# A nanobody interface with a Knoellia RimI-like enzyme

The starting design was a 120-residue nanobody (VHH) modelled against a largely helical surface of its target, a ribosomal protein S18 acetylase RimI-like enzyme from Knoellia.

Target sequence: MTRLATPADVDVLLDLRVLMFTSMGTPLEALSDPAWRAEARAWLAAHVDHPATRIVVVEDGGEVVAGGVAEVLAGIPAPSMPRGRLGFISNVATFEHARGRGHGRAVMTDLVGWLEGDGDADRIDLAATEDGAHIYRTMGFTDAAFPTMRRFRP

Starting nanobody: QVKLQQSGGGLVQPGGSLRLSCAASESVSNVISMGWYRQAPGNQRELVATIISGGVTDYADSVKGRFTISRDNAKNTVYLQMNNLEPGDTAVYYCNLNVLKSPFDLSRYWGQGTQVTVSS

Folding the sequences together gives this model.
Amino acid sequence: MTRLATPADVDVLLDLRVLMFTSMGTPLEALSDPAWRAEARAWLAAHVDHPATRIVVVEDGGEVVAGGVAEVLAGIPAPSMPRGRLGFISNVATFEHARGRGHGRAVMTDLVGWLEGDGDADRIDLAATEDGAHIYRTMGFTDAAFPTMRRFRP
Amino acid sequence: QVKLQQSGGGLVQPGGSLRLSCAASESVSNVISMGWYRQAPGNQRELVATIISGGVTDYADSVKGRFTISRDNAKNTVYLQMNNLEPGDTAVYYCNLNVLKSPFDLSRYWGQGTQVTVSS
């Protein structure tokens, strides 16, 4: 069901990333900033076969309809992450016309499997929409004990 | 429902130029991006050029400096100016329009395709 992304998938992965942000409440004008889109395109292109990432897509009827990204990031070791190997899942989205067919779960199953296998992550984090959170809980994700806080540059 | 109608294309000699057009059937709000893709026989469809709602353009490495994407919002039309054409540019070219219909629905519209053949 899932396959590894290739350079040909970079643009559809970027479309899925836009969809993810709008689903989380990001306003359209913020998404129209060309600087972030150029950086995201370049990042995706550089990481489709990067050893610390896994990028997958789902095809349905010859069209990419879903995808997701996993990374292994370095952090300060902690009891829940004793080697500092943080798995992070992002960019999980499915185009509206293909929803309800298990594609999001297929993407998550692939990425979690990789992070727990060859990715060798200590812990897996993600940020979830309310709609996605119930599915992720069935896969063993729990809410963080403390809220994420953010400070934006003035 | 938005429909994309393509025009232009055809047979041209190496070094020649063509201009492709893609007209939307109606004015569309919340356009994220417009683009051109191409597909040669036996290959996957590949990105050629995009223009996003802020006006910034991006191009595949193979066409940089030779192709220019532009738009005319009054005519609901996107263009691809193709200069210094090479045999490797031979493909069916598809226009694409990405529209955010709701925060949960990014719809991708495609034109019918236009054949470009570069041959001596």
């Amino acid at each position: 069901m899932t396959r590894l992304a290739t350079p040909a998938d970079v643009d559809v992965l970027l479309d899925l990333r836009v969809l993810m942000f709008t689903s989380m409440g990001t306003p359209l004008e913020a998404l129209s900033d060309p600087a972030w889109r150029a950086e995201a395109r370049a990042w995706l292109a550089a990481h489709v076969d990067h050893p610390a990432t896994r990028i997958v897509v789902v095809e349905d009827g010859g069209e990419v309809v879903a995808g997701g990204v996993a990374e292994v990031l370095a952090g300060i070791p902690a009891p829940s992450m004793p080697r500092g190997r943080l798995g992070f899942i992002s960019n999980v989205a499915t185009f509206e016309h293909a929803r309800g067919r298990g594609h999001g779960r297929a993407v998550m199953t692939d990425l979690v499997g990789w992070l727990e296998g060859d990715g060798d992550a200590d812990r897996i984090d993600l940020a979830a929409t309310e709609d996605g959170a119930h599915i992720y809980r069935t896969m063993g994700f729990t809410d963080a004990a403390f809220p994420t806080m953010r400070r934006f540059r003035p | 429902q938005v429909k994309l109608q393509q025009s232009g294309g055809g047979l041209v000699q190496p070094g020649g130029s063509l201009r492709l057009s893609c007209a939307a059937s109606e004015s569309v709000s919340n356009v994220i991006s417009m683009g051109w893709y191409r597909q040669a026989p036996g290959n996957q469809r590949e990105l050629v050029a995009t223009i996003i709602s802020g006006g910034v353009t991006d191009y595949a490495d193979s066409v940089k400096g030779r192709f220019t994407i532009s738009r005319d919002n009054a005519k609901n039309t996107v263009y691809l100016q193709m200069n210094n054409l090479e045999p490797g540019d031979t493909a069916v070219y598809y226009c694409n329009l990405n529209v955010l219909k709701s925060p949960f629905d990014l719809s991708r519209y495609w034109g019918q395709g236009t054949q470009v053949t570069v041959s001596s």

Residues are numbered sequentially along each chain, not by an antibody scheme. The binder's CDR3 lay along the target helix bearing Asp15, Val18, Leu19 and Thr22 and reached the loop containing Phe95, Glu96 and Arg99. CDR1 rested on target Val18 and Leu28, CDR2 met Pro34, Arg37 and Arg41, and the framework touched Asp11.

Nothing was measured in the laboratory: all structures and outcomes were computed predictions. Each variant was made from, and compared with, the best design so far, termed the reference.

## CDR2 and CDR3 against the target helices

The binder substitutions Thr50Asn and Leu106His were together predicted to diminish binding. In the reference, Thr50 only grazed target Arg41, while Leu106 lay against target Val18 and Leu19. The variant could not be placed reliably. A polar histidine may have suited that hydrophobic patch poorly, although its effect was not isolated.

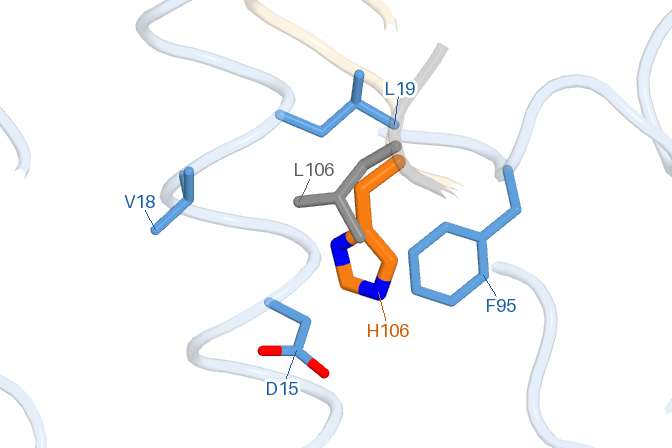
Leu106His laid onto the earlier design's pose, with the old side chain gray, the new one orange, and target Asp15, Val18, Leu19 and Phe95 blue. Dashes in these pictures mark polar contacts in a single prediction; the description keeps to bonds found in a majority of the models.

Ile52Leu with Leu100Ile left predicted affinity essentially unchanged. Binder residue 52 still met target Pro34 and Arg37, and residue 100 still rested on target Thr22. Exchanging these isomers preserved size and hydrophobicity, which probably explains the tolerance. The starting design remained the reference.

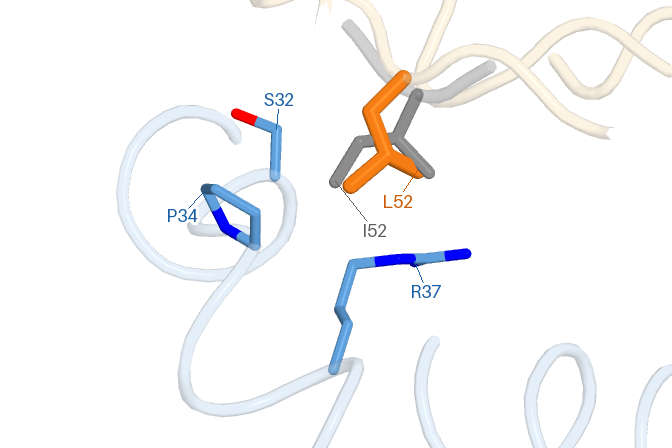
Ile52Leu beside target Ser32, Pro34 and Arg37.

When Asn98Lys, Leu100Ile and Phe104Ser were combined in CDR3, predicted affinity increased greatly. Asn98 had hydrogen-bonded to target Asp15, whereas the longer, positively charged lysine formed salt bridges with both Asp11 and Asp15. Ile100 kept the contact with target Thr22, and Ser104 gave up packing against target Ser23 but retained the backbone hydrogen bond to Arg99. Elsewhere, binder Tyr37 gained a hydrogen bond to target Asp11, Ile32 reached target Leu31, and Ile52 left target Arg37. Charge pairing seems the likeliest source of the gain, though the lysine was not tested alone. All three substitutions were carried forward.

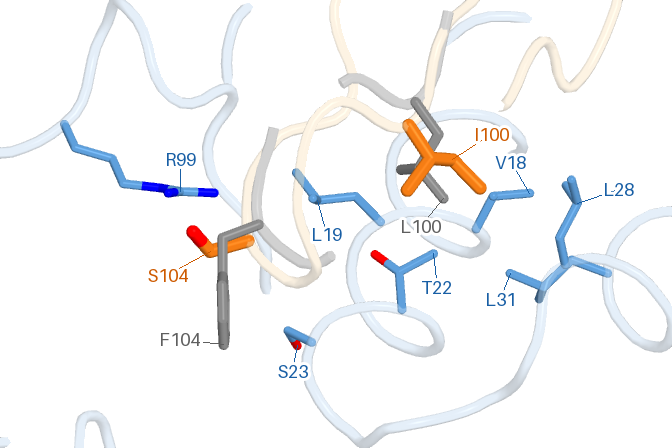
Phe104Ser and Leu100Ile with target Thr22, Ser23, Leu28 and Arg99.

## CDR3 and CDR1 around target Asp15 and Leu28

Leu106Phe, made alone, decreased predicted affinity. The ring kept the contacts with target Val18 and Leu19 and added Asp15, but binder Arg108 lost its packing against that aspartate, and binder Ile32 parted from target Leu31. The larger side chain may have disturbed the surrounding fit, suggesting that hydrophobicity alone was not enough here.

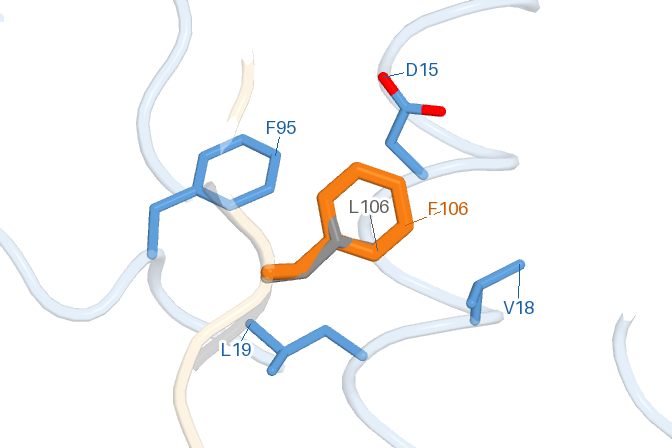
Leu106Phe among target Asp15, Val18, Leu19 and Phe95.

The combination of Ile32Leu, Pro103Leu and Arg108Tyr was predicted to diminish binding. Leu32 held target Leu31 but not Leu28, and Leu103 lacked the backbone hydrogen bonds that proline had made to target Thr22 and Ser23. Tyr108 still lay against target Asp15 and Phe95, but offered the aspartate a hydrogen bond in place of a salt bridge. Losing either the charge or proline's restraint on the loop could have contributed.

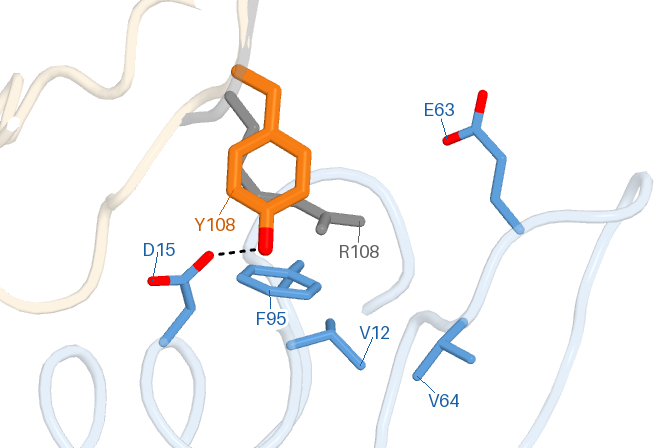
Arg108Tyr near target Val12, Asp15, Val64 and Phe95.

With Lys98Val and Ile100Phe, predicted affinity decreased sharply. No dependable binding arrangement emerged, so the new contacts were unknown. Valine could not have reproduced the lysine's salt bridges to target Asp11 and Asp15, and phenylalanine may have been too bulky for the isoleucine's place beside target Thr22.

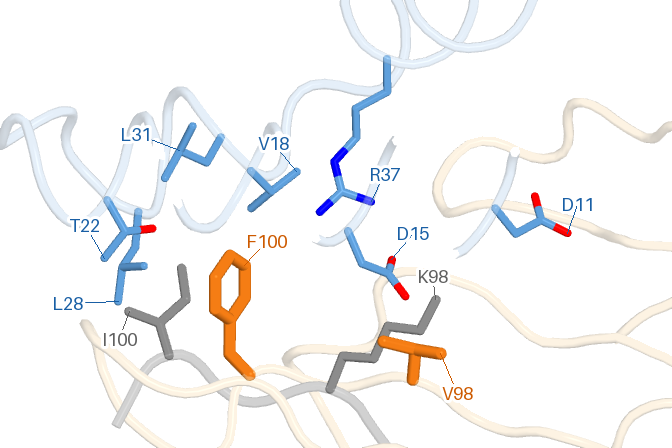
Lys98Val and Ile100Phe with target Asp11, Asp15, Thr22 and Leu28.

Val31Tyr and Ile32Tyr in CDR1 made no appreciable difference to predicted affinity. Val31 had only brushed target Leu28, and Tyr31 found no stable partner. Tyr32 kept target Leu28 and Leu31, added Val18 and Arg37, and hydrogen-bonded to Arg37 and the Leu31 backbone. Binder Ile52 also regained target Arg37. These richer contacts did not explain the neutral result, and the reference was retained.

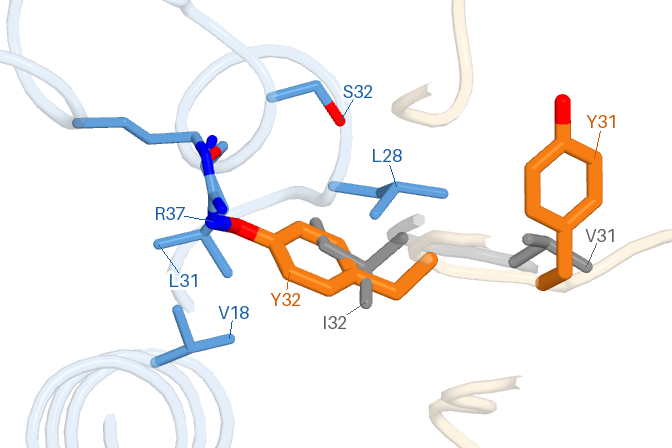
Val31Tyr and Ile32Tyr with target Val18, Leu28, Leu31 and Arg37.

## CDR2 near target Ser32 and Pro34

Ile52Thr on its own was predicted to boost binding. Isoleucine had rested on target Pro34, whereas threonine settled against target Ser32. A smaller, more polar side chain plausibly fitted better beside that serine. The gain came even though binder Pro103 lost its backbone hydrogen bond to target Thr22 and binder Lys98 drew near the like-charged target Arg37. This variant became the reference.

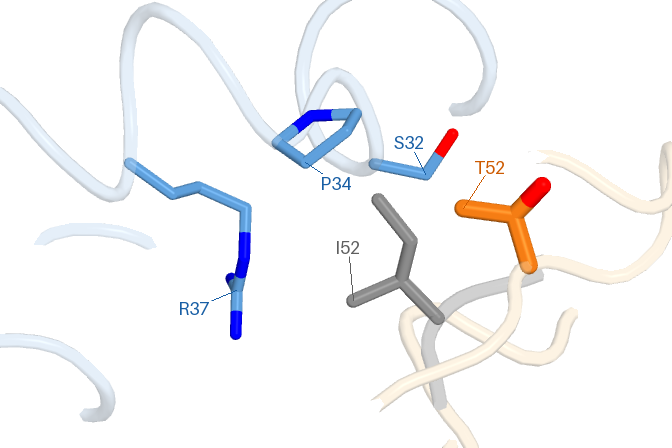
Ile52Thr alongside target Ser32, Pro34 and Arg37.

Introducing Thr52Leu, Asp58Glu and Lys101Phe decreased predicted affinity. Leu52 exchanged target Ser32 for Pro34 and Arg37, while Glu58 only skimmed target Pro34, against which the aspartate had packed. Binder residue 101 had no lasting contact in either form. Although binder Ser53 and Pro103 gained hydrogen bonds, Ile32 lost its hold on target Val18, Leu28 and Leu31, so changes in CDR2 may have cost hydrophobic packing in CDR1.

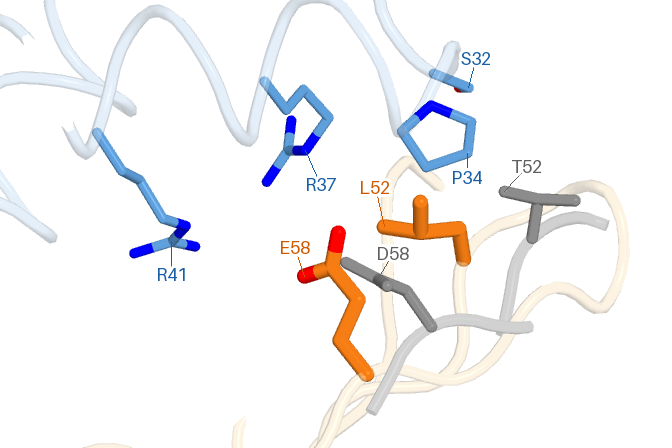
Thr52Leu and Asp58Glu with target Ser32, Pro34, Arg37 and Arg41.

## The acidic residues and the hydrophobic patch

Val31Met, Lys98Arg and Asp105Lys were jointly predicted to diminish binding severely, and the complex could not be modelled with confidence. Val31 had been marginal to the interface, and Asp105 had sat beside the like-charged target Glu96, where a lysine might have been expected to help. Arginine preserved the charge at position 98, but its broader head may not have fitted at target Asp11 and Asp15. The cause remained unresolved.

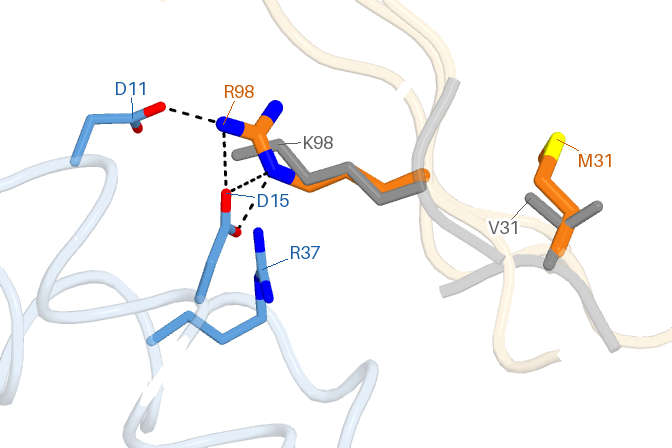
Lys98Arg and Val31Met with target Asp11, Asp15 and Arg37.

Pairing Ile32Tyr with Ile100Leu led to a decrease in predicted affinity. Tyr32 again hydrogen-bonded to target Arg37 but this time lost Leu31, while Leu100 touched target Leu28 as well as Thr22. Binder Asp58 gained a salt bridge to target Arg41, among other new polar contacts, but Thr52 left target Ser32 and Leu106 left target Val18. The lost packing may have outweighed these additions.

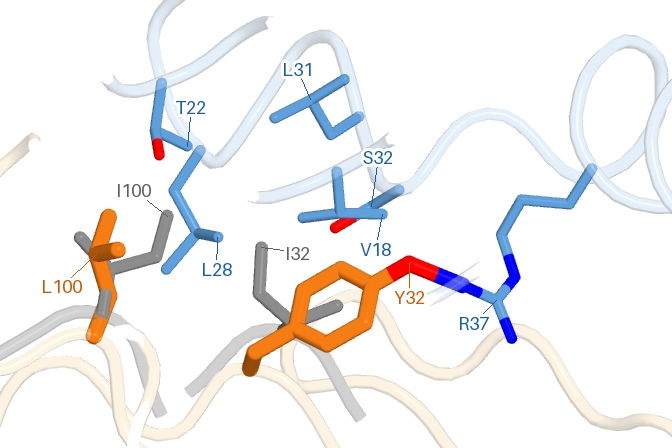
Ile32Tyr and Ile100Leu among target Val18, Thr22, Leu28, Leu31 and Arg37.

For the variant carrying Thr52Ile and Ile100Tyr, predicted affinity decreased markedly, and its placement was uncertain. The replaced residues had contacted target Ser32 and Thr22, respectively. Restoring Ile52 undid a favorable substitution, and the result also echoed the variant containing Phe100. An aromatic ring may fit poorly at that position, although neither ring was tested alone.

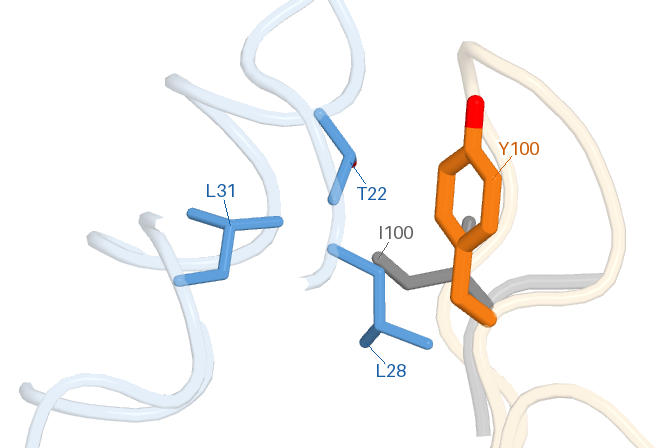
Ile100Tyr near target Thr22, Leu28 and Leu31.

Together, Asp105Glu, Leu106Val and Arg108Leu were predicted to diminish binding greatly, leaving no trustworthy model of the contacts. Glutamate preserved the negative charge that had lain near target Glu96, and valine shortened the side chain that had reached target Val18 and Leu19. Leucine could not replace the salt bridge from binder Arg108 to target Asp15. CDR3 may therefore have lost hydrophobic and electrostatic support at once.

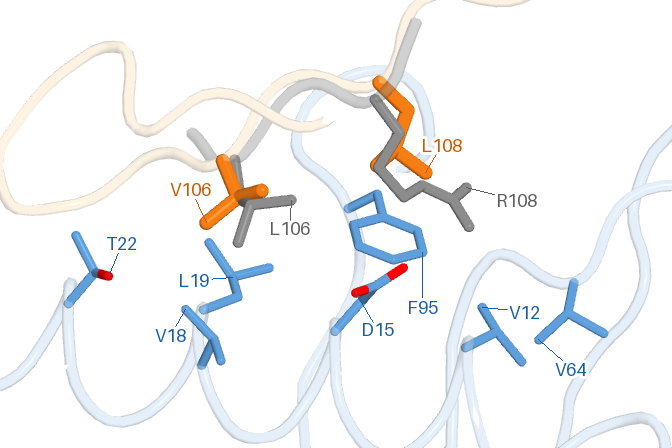
Leu106Val and Arg108Leu with target Asp15, Val18, Leu19 and Phe95.

Ile32Leu combined with Ser107Arg increased predicted affinity. Leu32 kept target Val18, Leu28 and Leu31 and extended to Ser32 and Arg37, while binder Ile100 gained target Leu28. Ser107 had lacked a consistent partner, but arginine formed a salt bridge with target Glu96, perhaps offsetting repulsion from binder Asp105. Either substitution could have driven the gain, and Leu32 had earlier appeared in an unfavorable combination. Both entered the reference.

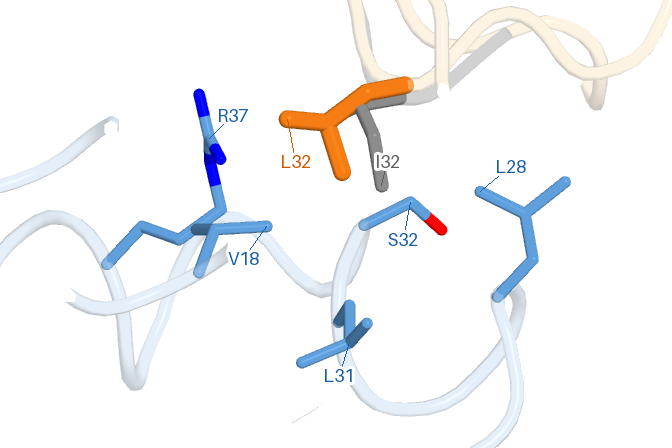
Ile32Leu among target Val18, Leu28, Leu31, Ser32 and Arg37.

## Contacts at target Pro34 and Ser23

The single substitution Val56Gly was predicted to diminish binding. Valine had packed against target Pro34, which glycine scarcely reached. Binder Leu32 also lost target Arg37, and framework Gln44 lost target Pro7. New polar contacts from binder Thr52, Asp58 and Pro103 did not compensate, suggesting that valine mattered for its nonpolar surface or for limiting CDR2 flexibility.

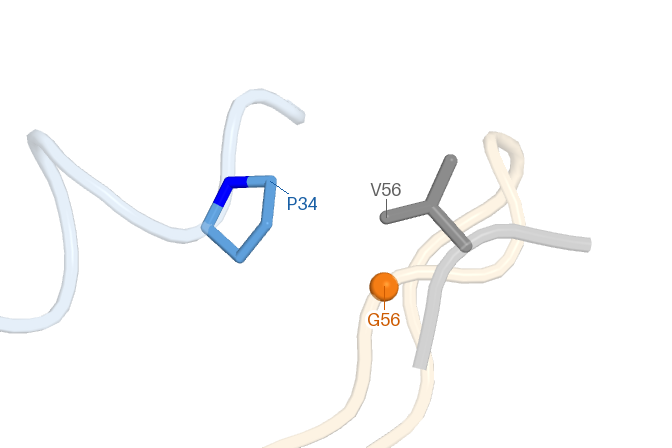
Val56Gly beside target Pro34.

With Asn30Leu, Val56Gln and Pro103Tyr, predicted affinity decreased steeply. Leu30 made firmer contact with target Leu28, and Gln56 still met target Pro34. Tyr103, however, lost the main-chain hydrogen bond to target Ser23. Binder Ser104 gained a backbone hydrogen bond to target Thr22, but Leu32 left target Leu28 and Leu106 left target Asp15. As with Pro103Leu, removing the proline may have altered the shape of CDR3.

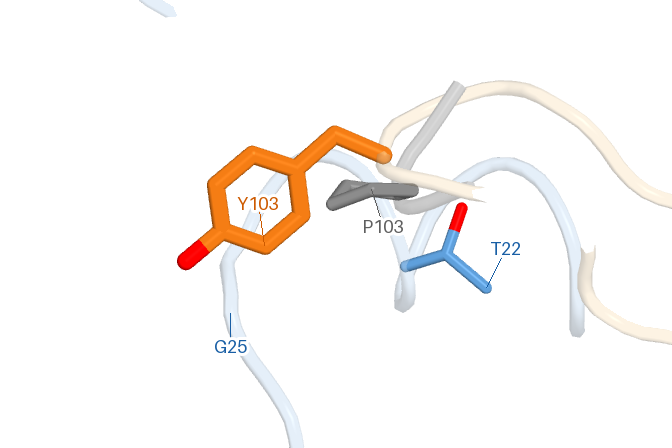
Pro103Tyr near target Thr22 and Gly25.

## What the target wants from a binder

The best design overall carried Ile32Leu, Ile52Thr, Asn98Lys, Leu100Ile, Phe104Ser and Ser107Arg. Its interface was modelled with confidence, and its predicted affinity was far above that of the starting nanobody.

Final nanobody: QVKLQQSGGGLVQPGGSLRLSCAASESVSNVLSMGWYRQAPGNQRELVATITSGGVTDYADSVKGRFTISRDNAKNTVYLQMNNLEPGDTAVYYCNLKVIKSPSDLRRYWGQGTQVTVSS

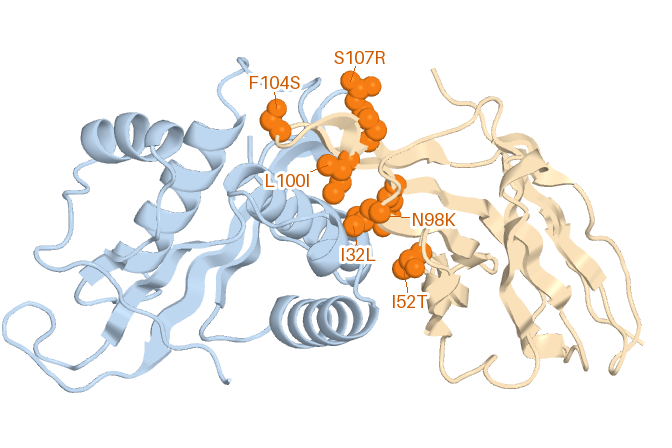
The whole final complex, with the target pale blue, the binder pale orange, and side chains differing from the start as orange spheres.

The predictions favor a CDR3 that presents positive charge to the target's acidic residues: Lys98 to Asp11 and Asp15, Arg108 to Asp15, and Arg107 to Glu96. Framework Tyr37 adds a hydrogen bond to target Asp11. Alongside these, they favor medium-sized aliphatic side chains, with binder Leu106 on target Val18 and Leu19, Ile100 on target Thr22 and Leu28, and Leu32 on the patch around target Leu31. In CDR2, single substitutions support a small, polar threonine at position 52 and valine over glycine at 56. Binder Pro103 appears worth keeping for its backbone contact with target Ser23, while serine suffices at 104.

The clearest things to avoid in the binder are phenylalanine at 106 and glycine at 56. With less certainty, because the substitutions came in groups, the predictions also disfavor aromatic rings at 100 and replacement of Lys98, Pro103 or Arg108. Variants with tyrosine at 32 gained hydrogen bonds without gaining predicted affinity, so the predictions favor matched charges and well-fitted aliphatic packing over simply adding contacts.